# Fitting a nanobody to a ribosome-associated protein

The surface this nanobody covers is a set of strands and adjoining loops, where aromatic rings mix with acidic side chains. It belongs to a ribosome-associated protein from Actinomycetes. All structures and binding outcomes here are computed, not measured.

Target sequence: MEVLDYEFHLFTEEGTKQDSVLYFAEPGEYRLAQVNPEHADELAPFELPVTISGQPAPTLSFEQAIERIELLGLPFLFFVDASRRRGSVLYHRYDGHYGVITPAY

Starting nanobody: QVQLQESGGGLVQAGGSLRLSCAASGSVSSRASMGWYRQAPGKQREFVAISLRLGTYYAGSVKGRFTISRDNAKNTVYLQMNSLEPEDTAVYYCNVQQGSGEYWGQGTQVTVSA

Structure prediction before any mutation:
Amino acid sequence: MEVLDYEFHLFTEEGTKQDSVLYFAEPGEYRLAQVNPEHADELAPFELPVTISGQPAPTLSFEQAIERIELLGLPFLFFVDASRRRGSVLYHRYDGHYGVITPAY
Amino acid sequence: QVQLQESGGGLVQAGGSLRLSCAASGSVSSRASMGWYRQAPGKQREFVAISLRLGTYYAGSVKGRFTISRDNAKNTVYLQMNSLEPEDTAVYYCNVQQGSGEYWGQGTQVTVSA
């Protein structure tokens, strides 16, 4: 099982100024998820094939994010961390625990 | 466990060029994102460029002037910075995000004088 080798990148998208994750969705295609995807026409241009998720990021605590990722069987989860109010990625650490990537700023 | 070491920063005059390197030690997946961020004094760290398996993505302020490239055999990502402006002055950080975690280097200072 290759659950730890997912292609994703958490960043603040320049055009919309939103916390976003760019991730591998299907062969030859990347998908962009944003906290609030209502302003896709304001996105900065991409130089790779990207589709835009229409689903807003849920606001969750760490414990709720774990519950959601397990319920949905996801390799990682993009969500708004309730304590920091920033878009974050919950992921599987190689030691078997969960970790969270959140903006360092 | 991944450790990142940036190099190539320095002082350069406006209009000049620099090439940053970030060597990764440890296991970096071919599917990992590798990229560059920067932080100017008193400002938030901001995205500059990322290299994904199938392409690249740049901040608008650097597009056309900066080029990210990746040498998977050397586990290294590069940032070629051309037509540098004083506004590019910052500490530049290498970043790797993969399923095992996020990793940052210590940063390399780039200073562009007028």

Numbering runs sequentially along each chain, with no antibody scheme. Every edit is to the binder, and each trial is made on, and compared with, the best design so far.

## CDR1 and its neighbours

Trial 1. Is binding preserved with S33→K in CDR1 and T56→I in CDR2?

Result: No, predicted binding is reduced. Binder S33 hydrogen-bonds to target H9 and the F8 backbone, and binder T56 to target E47. The variant cannot be placed reliably. Lysine may crowd the serine's site, and isoleucine lacks a hydroxyl, so either could be responsible.

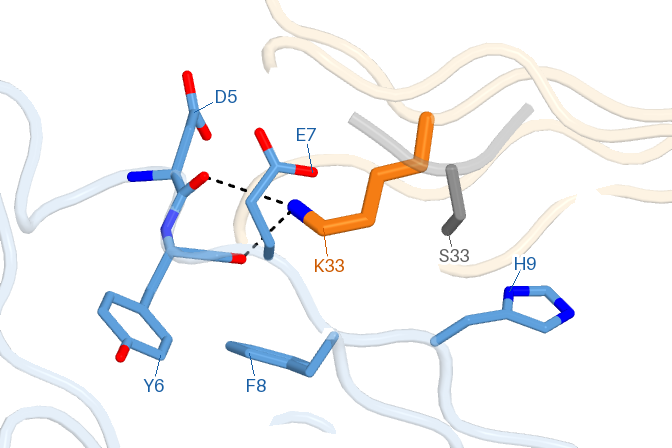
S33→K near target F8 and H9, with the old side chain gray, the new one orange and target residues blue. The close-ups each come from a single predicted structure, whose polar contacts are dashed; the description keeps to bonds found in a majority of the models.

Trial 2. Would S30→I in CDR1 be a step backward?

Result: No, the prediction is more like standing still. Neither side chain keeps a steady hold on the target, which probably explains the indifference. Serine stays.

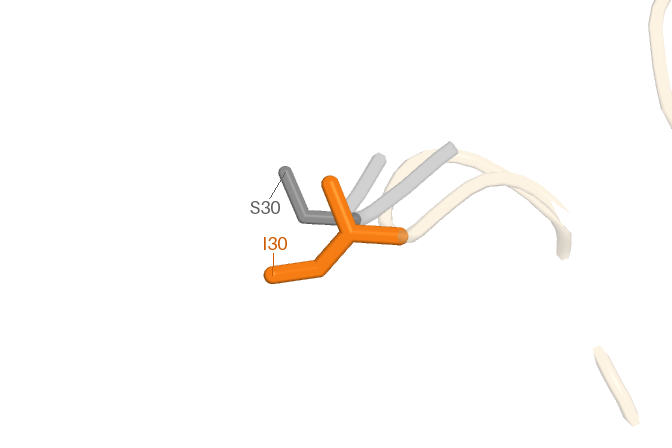
S30→I, with no target residue close enough to draw.

## Across the three binding loops

Trial 3. True or false: with L54→R in CDR2 and G99→R in CDR3, the binder no longer binds as well.

Result: False; it is predicted to bind far better, and both edits are kept. Binder G99 only grazes the target, whereas R99 lies against target Y6, Y91 and Y94 and hydrogen-bonds to Y6 and the H92 backbone. Binder R54 retains leucine's contacts with target F24 and Y30 but loses G28. Filling the aromatic site looks the likelier cause, though the edits are not separated.

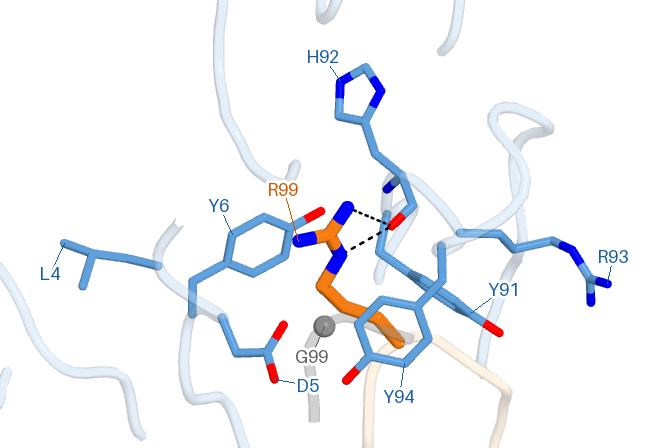
G99→R among target Y6, Y91, H92 and Y94.

Trial 4. True or false: S100→I in CDR3 would cost some binding.

Result: True, the predicted loss is large. Binder S100 merely brushes target Y91, R93 and Y94, and the variant has no dependable pose, so contacts leave the loss unexplained.

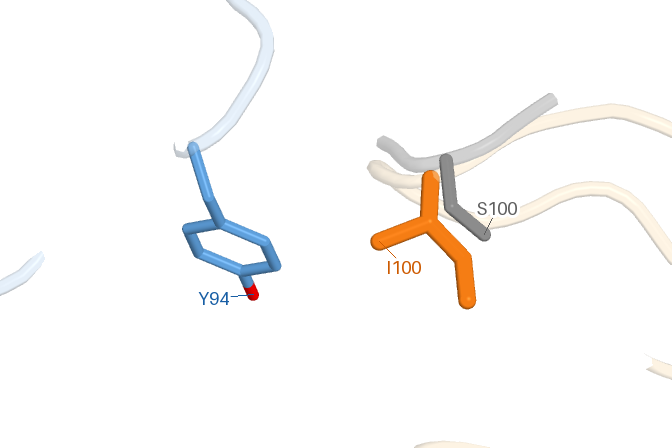
S100→I beside target Y94.

Trial 5. Is pairing S29→P in CDR1 with L52→P in CDR2 affinity-enhancing, reducing or neutral?

Result: Strongly affinity-reducing, as modelled. Beforehand, binder S29 hydrogen-bonds to target D5 and binder L52 rests on target Y30; afterwards, the binding geometry is uncertain. Proline restricts the backbone and could distort either loop.

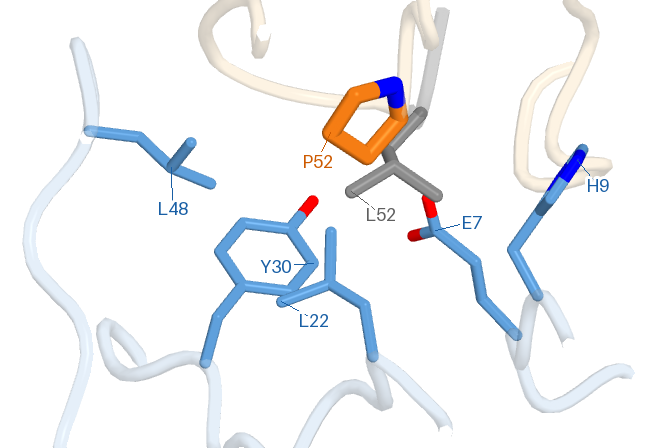
L52→P near target E7, L22 and Y30.

## CDR2 and the target's aromatic rings

Trial 6. Is binding preserved with Y57→L in CDR2?

Result: Preserved and improved in the prediction, so leucine is kept. It holds on to target F11 and F46 while giving up L22. Binder Y58 gains packing and a backbone hydrogen bond with target E47, and binder R53 settles against target E7. A smaller hydrophobic side chain may let the loop sit more comfortably.

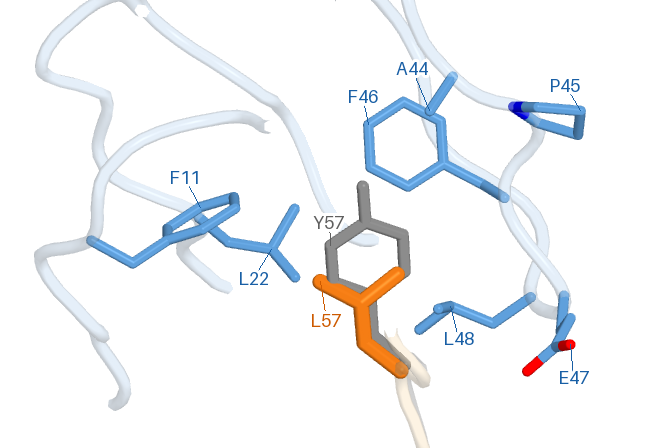
Y57→L beside target F11, L22 and F46.

Trial 7. Would L52→P with Y58→F, both in CDR2, be a step backward?

Result: Yes, computed binding worsens sharply. Proline keeps target Y30 but loses L22, while phenylalanine loses the tyrosine's hold on target E47. Binder R54 also stops packing against target F24 and Y30, suggesting a wider disturbance of the loop.

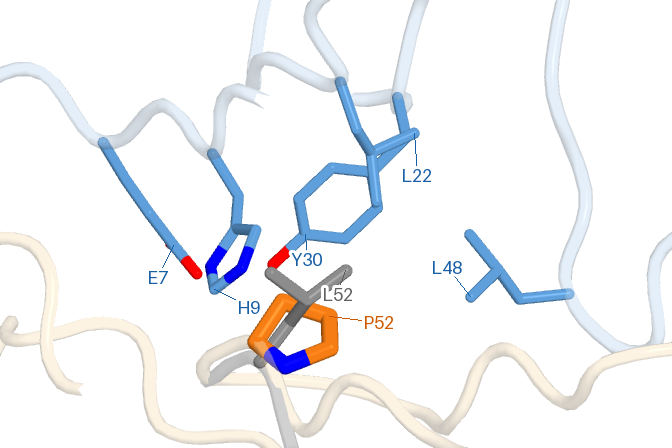
L52→P with target H9, L22 and Y30.

## CDR3 and the surrounding interface

Trial 8. True or false: with S33→F in CDR1, I50→N in CDR2 and R99→D in CDR3, the binder no longer binds as well.

Result: True, it is expected to bind far less well, and no reliable pose emerges. The edits remove the serine hydroxyl beside target F8 and H9, the isoleucine against H9 and F11, and the arginine among the target's tyrosines. Aspartate also brings negative charge near target D5. Any of these could hurt.

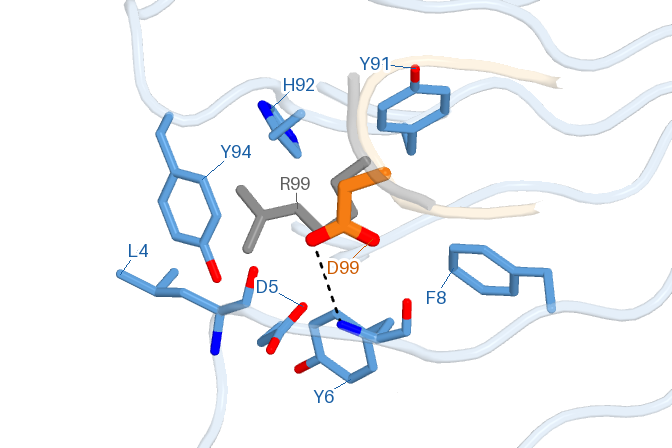
R99→D near target D5, Y6, Y91 and Y94.

Trial 9. True or false: R54→L in CDR2, with R99→L and E102→S in CDR3, would cost some binding.

Result: False; predicted binding improves, and all three carry forward. Binder L99 trades arginine's hydrogen bonds for a hydrophobic seat against target Y6, F8 and F76. The restored L54 regains target G28, and binder S102 touches target I101 just as glutamate does. Leucine plausibly suits those rings, but its share of the gain is unknown.

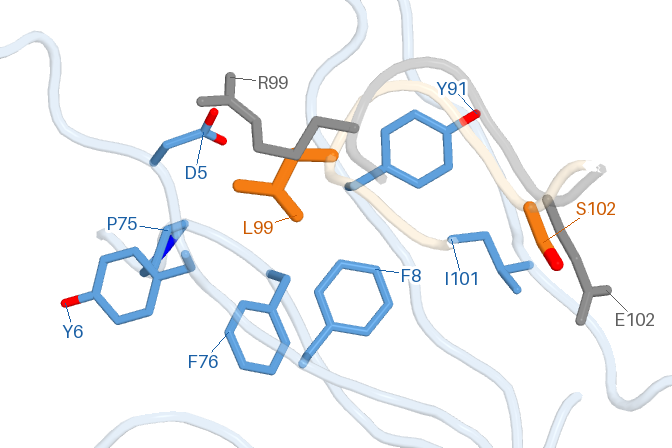
R99→L and E102→S with target Y6, F8, F76 and I101.

Trial 10. Is S100→Y in CDR3 affinity-enhancing, reducing or neutral?

Result: Affinity-reducing, by a wide computed margin. Tyrosine retains this position's backbone hydrogen bond to target Y91 and adds contact with R93, but binder Q97 and L99 both lose target F8. As with isoleucine, extra bulk here may displace the loop.

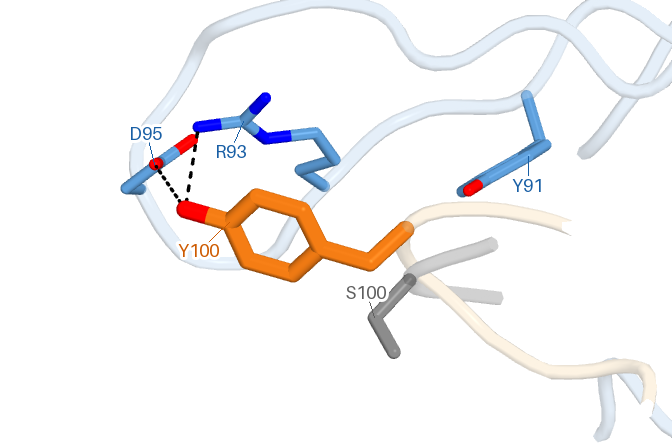
S100→Y beside target Y91, R93 and D95.

## The target's N-terminal stretch

Trial 11. Is binding preserved with S29→K in CDR1 and A59→L in CDR2?

Result: Yes, it is predicted to improve, and both edits are kept. Binder K29 replaces serine's hydrogen bond to target D5 with one to the L4 backbone, while lying against D5. Binder S30 and R31 now hydrogen-bond to that aspartate. Binder L59 rests on target E14, which alanine scarcely reaches. Longer reach at either site may help, as may lysine's charge near acidic residues.

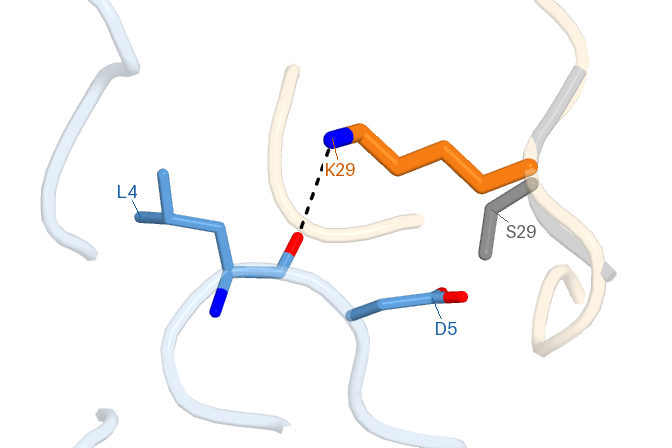
S29→K beside target L4 and D5.

Trial 12. Would R53→V in CDR2 with L99→F in CDR3 be a step backward?

Result: No, modelled binding stays about level, and the edits are not adopted. Valine keeps the backbone hydrogen bonds to target E7 and Y30 but loses the E7 salt bridge. Phenylalanine adds target Y91 to leucine's contacts, while CDR1 loses hydrogen bonds to target L4 and D5. Gains and losses may cancel.

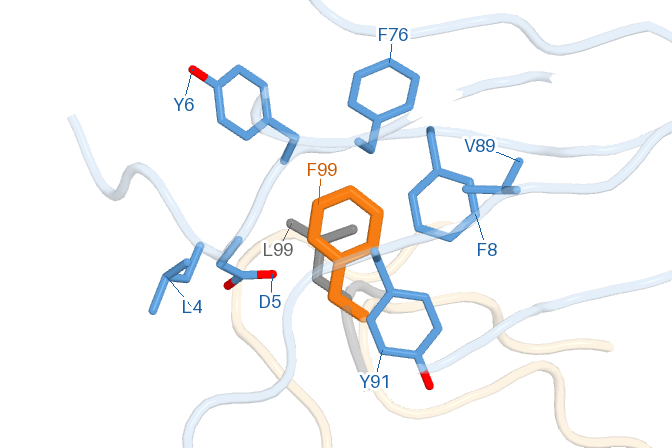
L99→F among target Y6, F8, F76 and Y91.

## From the CDR2 rim to the central strand

Trial 13. True or false: with G55→R and L59→F in CDR2 and G101→T in CDR3, the binder no longer binds as well.

Result: True, predicted binding is much weaker, with no trustworthy pose. Binder G55 only skims target L48, and binder G101 skims target Y91 and I101, so the glycines may supply flexibility or clearance. Replacing the leucine against target E14 could also matter.

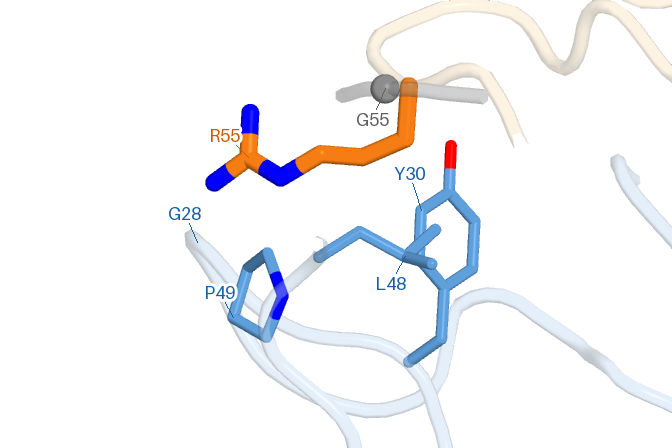
G55→R, laid onto the earlier design's pose, near target Y30, L48 and P49.

Trial 14. True or false: L57→F with Y58→F in CDR2 would cost some binding.

Result: True, a great deal in the prediction. Binder F57 still meets target F11 and F46. Binder F58 and T56 gain contact with target E47, but framework K63 loses its salt bridge there, and framework F47 leaves target E14. These shifts do not clearly explain so large a drop.

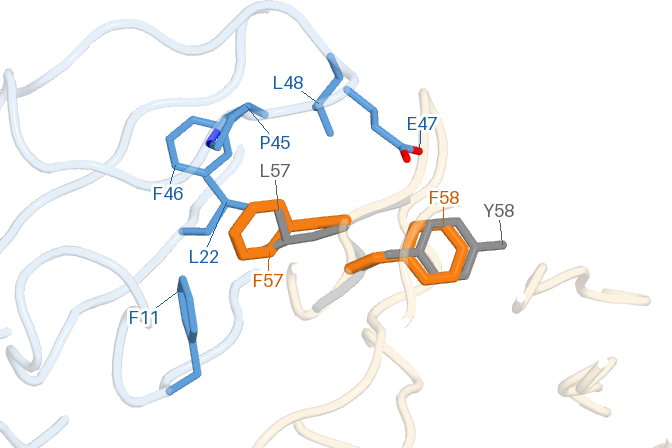
L57→F and Y58→F near target F11, F46 and E47.

Trial 15. Are R53→G and L59→A in CDR2, combined with Q97→N in CDR3, affinity-enhancing, reducing or neutral?

Result: Severely affinity-reducing, as computed, and the pose is unresolved. Each edit shortens an engaged side chain: R53 pairs with target E7, L59 touches target E14, and Q97 hydrogen-bonds to target H9 and the L10 backbone. Lost reach is a plausible cause.

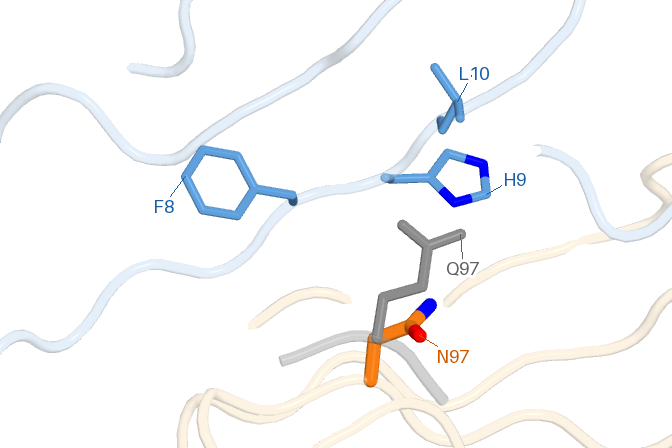
Q97→N beside target F8, H9 and L10.

Trial 16. Is binding preserved with I50→T in CDR2 and N95→S in CDR3?

Result: No, predicted binding is greatly reduced. Threonine keeps target H9 but loses F11, and serine lacks even asparagine's glancing contact with H9. Binder S33 and Y37 lose their hydrogen bonds to that histidine, suggesting that the original side chains support the network around it.

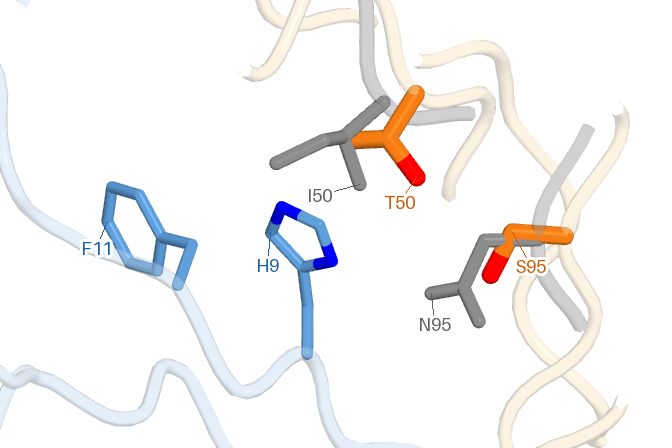
I50→T and N95→S near target H9 and F11.

## The whole interface

The overall best design comes from trial 11 and is predicted to bind far better than the start, with a confidently modelled interface. It carries S29→K, Y57→L, A59→L, G99→L and E102→S.

Final nanobody: QVQLQESGGGLVQAGGSLRLSCAASGSVKSRASMGWYRQAPGKQREFVAISLRLGTLYLGSVKGRFTISRDNAKNTVYLQMNSLEPEDTAVYYCNVQQLSGSYWGQGTQVTVSA

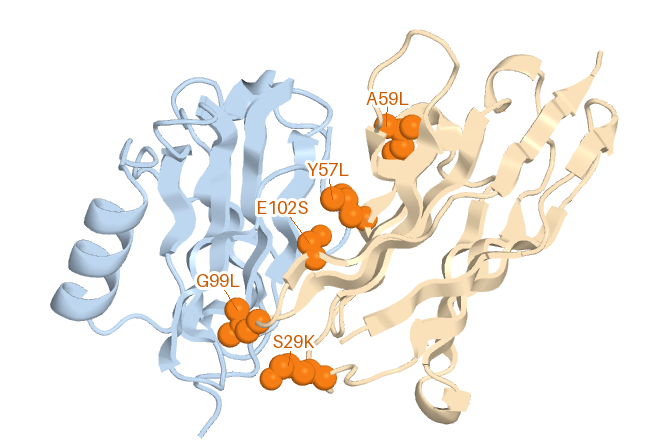
The final complex, with the target pale blue, the binder pale orange and side chains that differ from the start as orange spheres.

The predictions favor a polar centre flanked by hydrophobic packing. Binder S33, Y37 and Q97 supply hydrogen bonds along target F8 to L10. Around them, binder I50 and L57 cover target F11, binder L52 and L54 cover target Y30, and a substantial side chain at binder position 99, here leucine, fills the aromatic site by target Y6. At the acidic rim, binder K29, R53, L59 and K63 meet target D5, E7, E14 and E47, respectively. Among the gains, only leucine at 57 is tested alone.

The clearest thing to avoid is bulk at binder position 100. Combined edits also argue, less directly, against proline at 52, large residues at 33, polar replacements at 50, phenylalanine at 58 and aspartate at 99.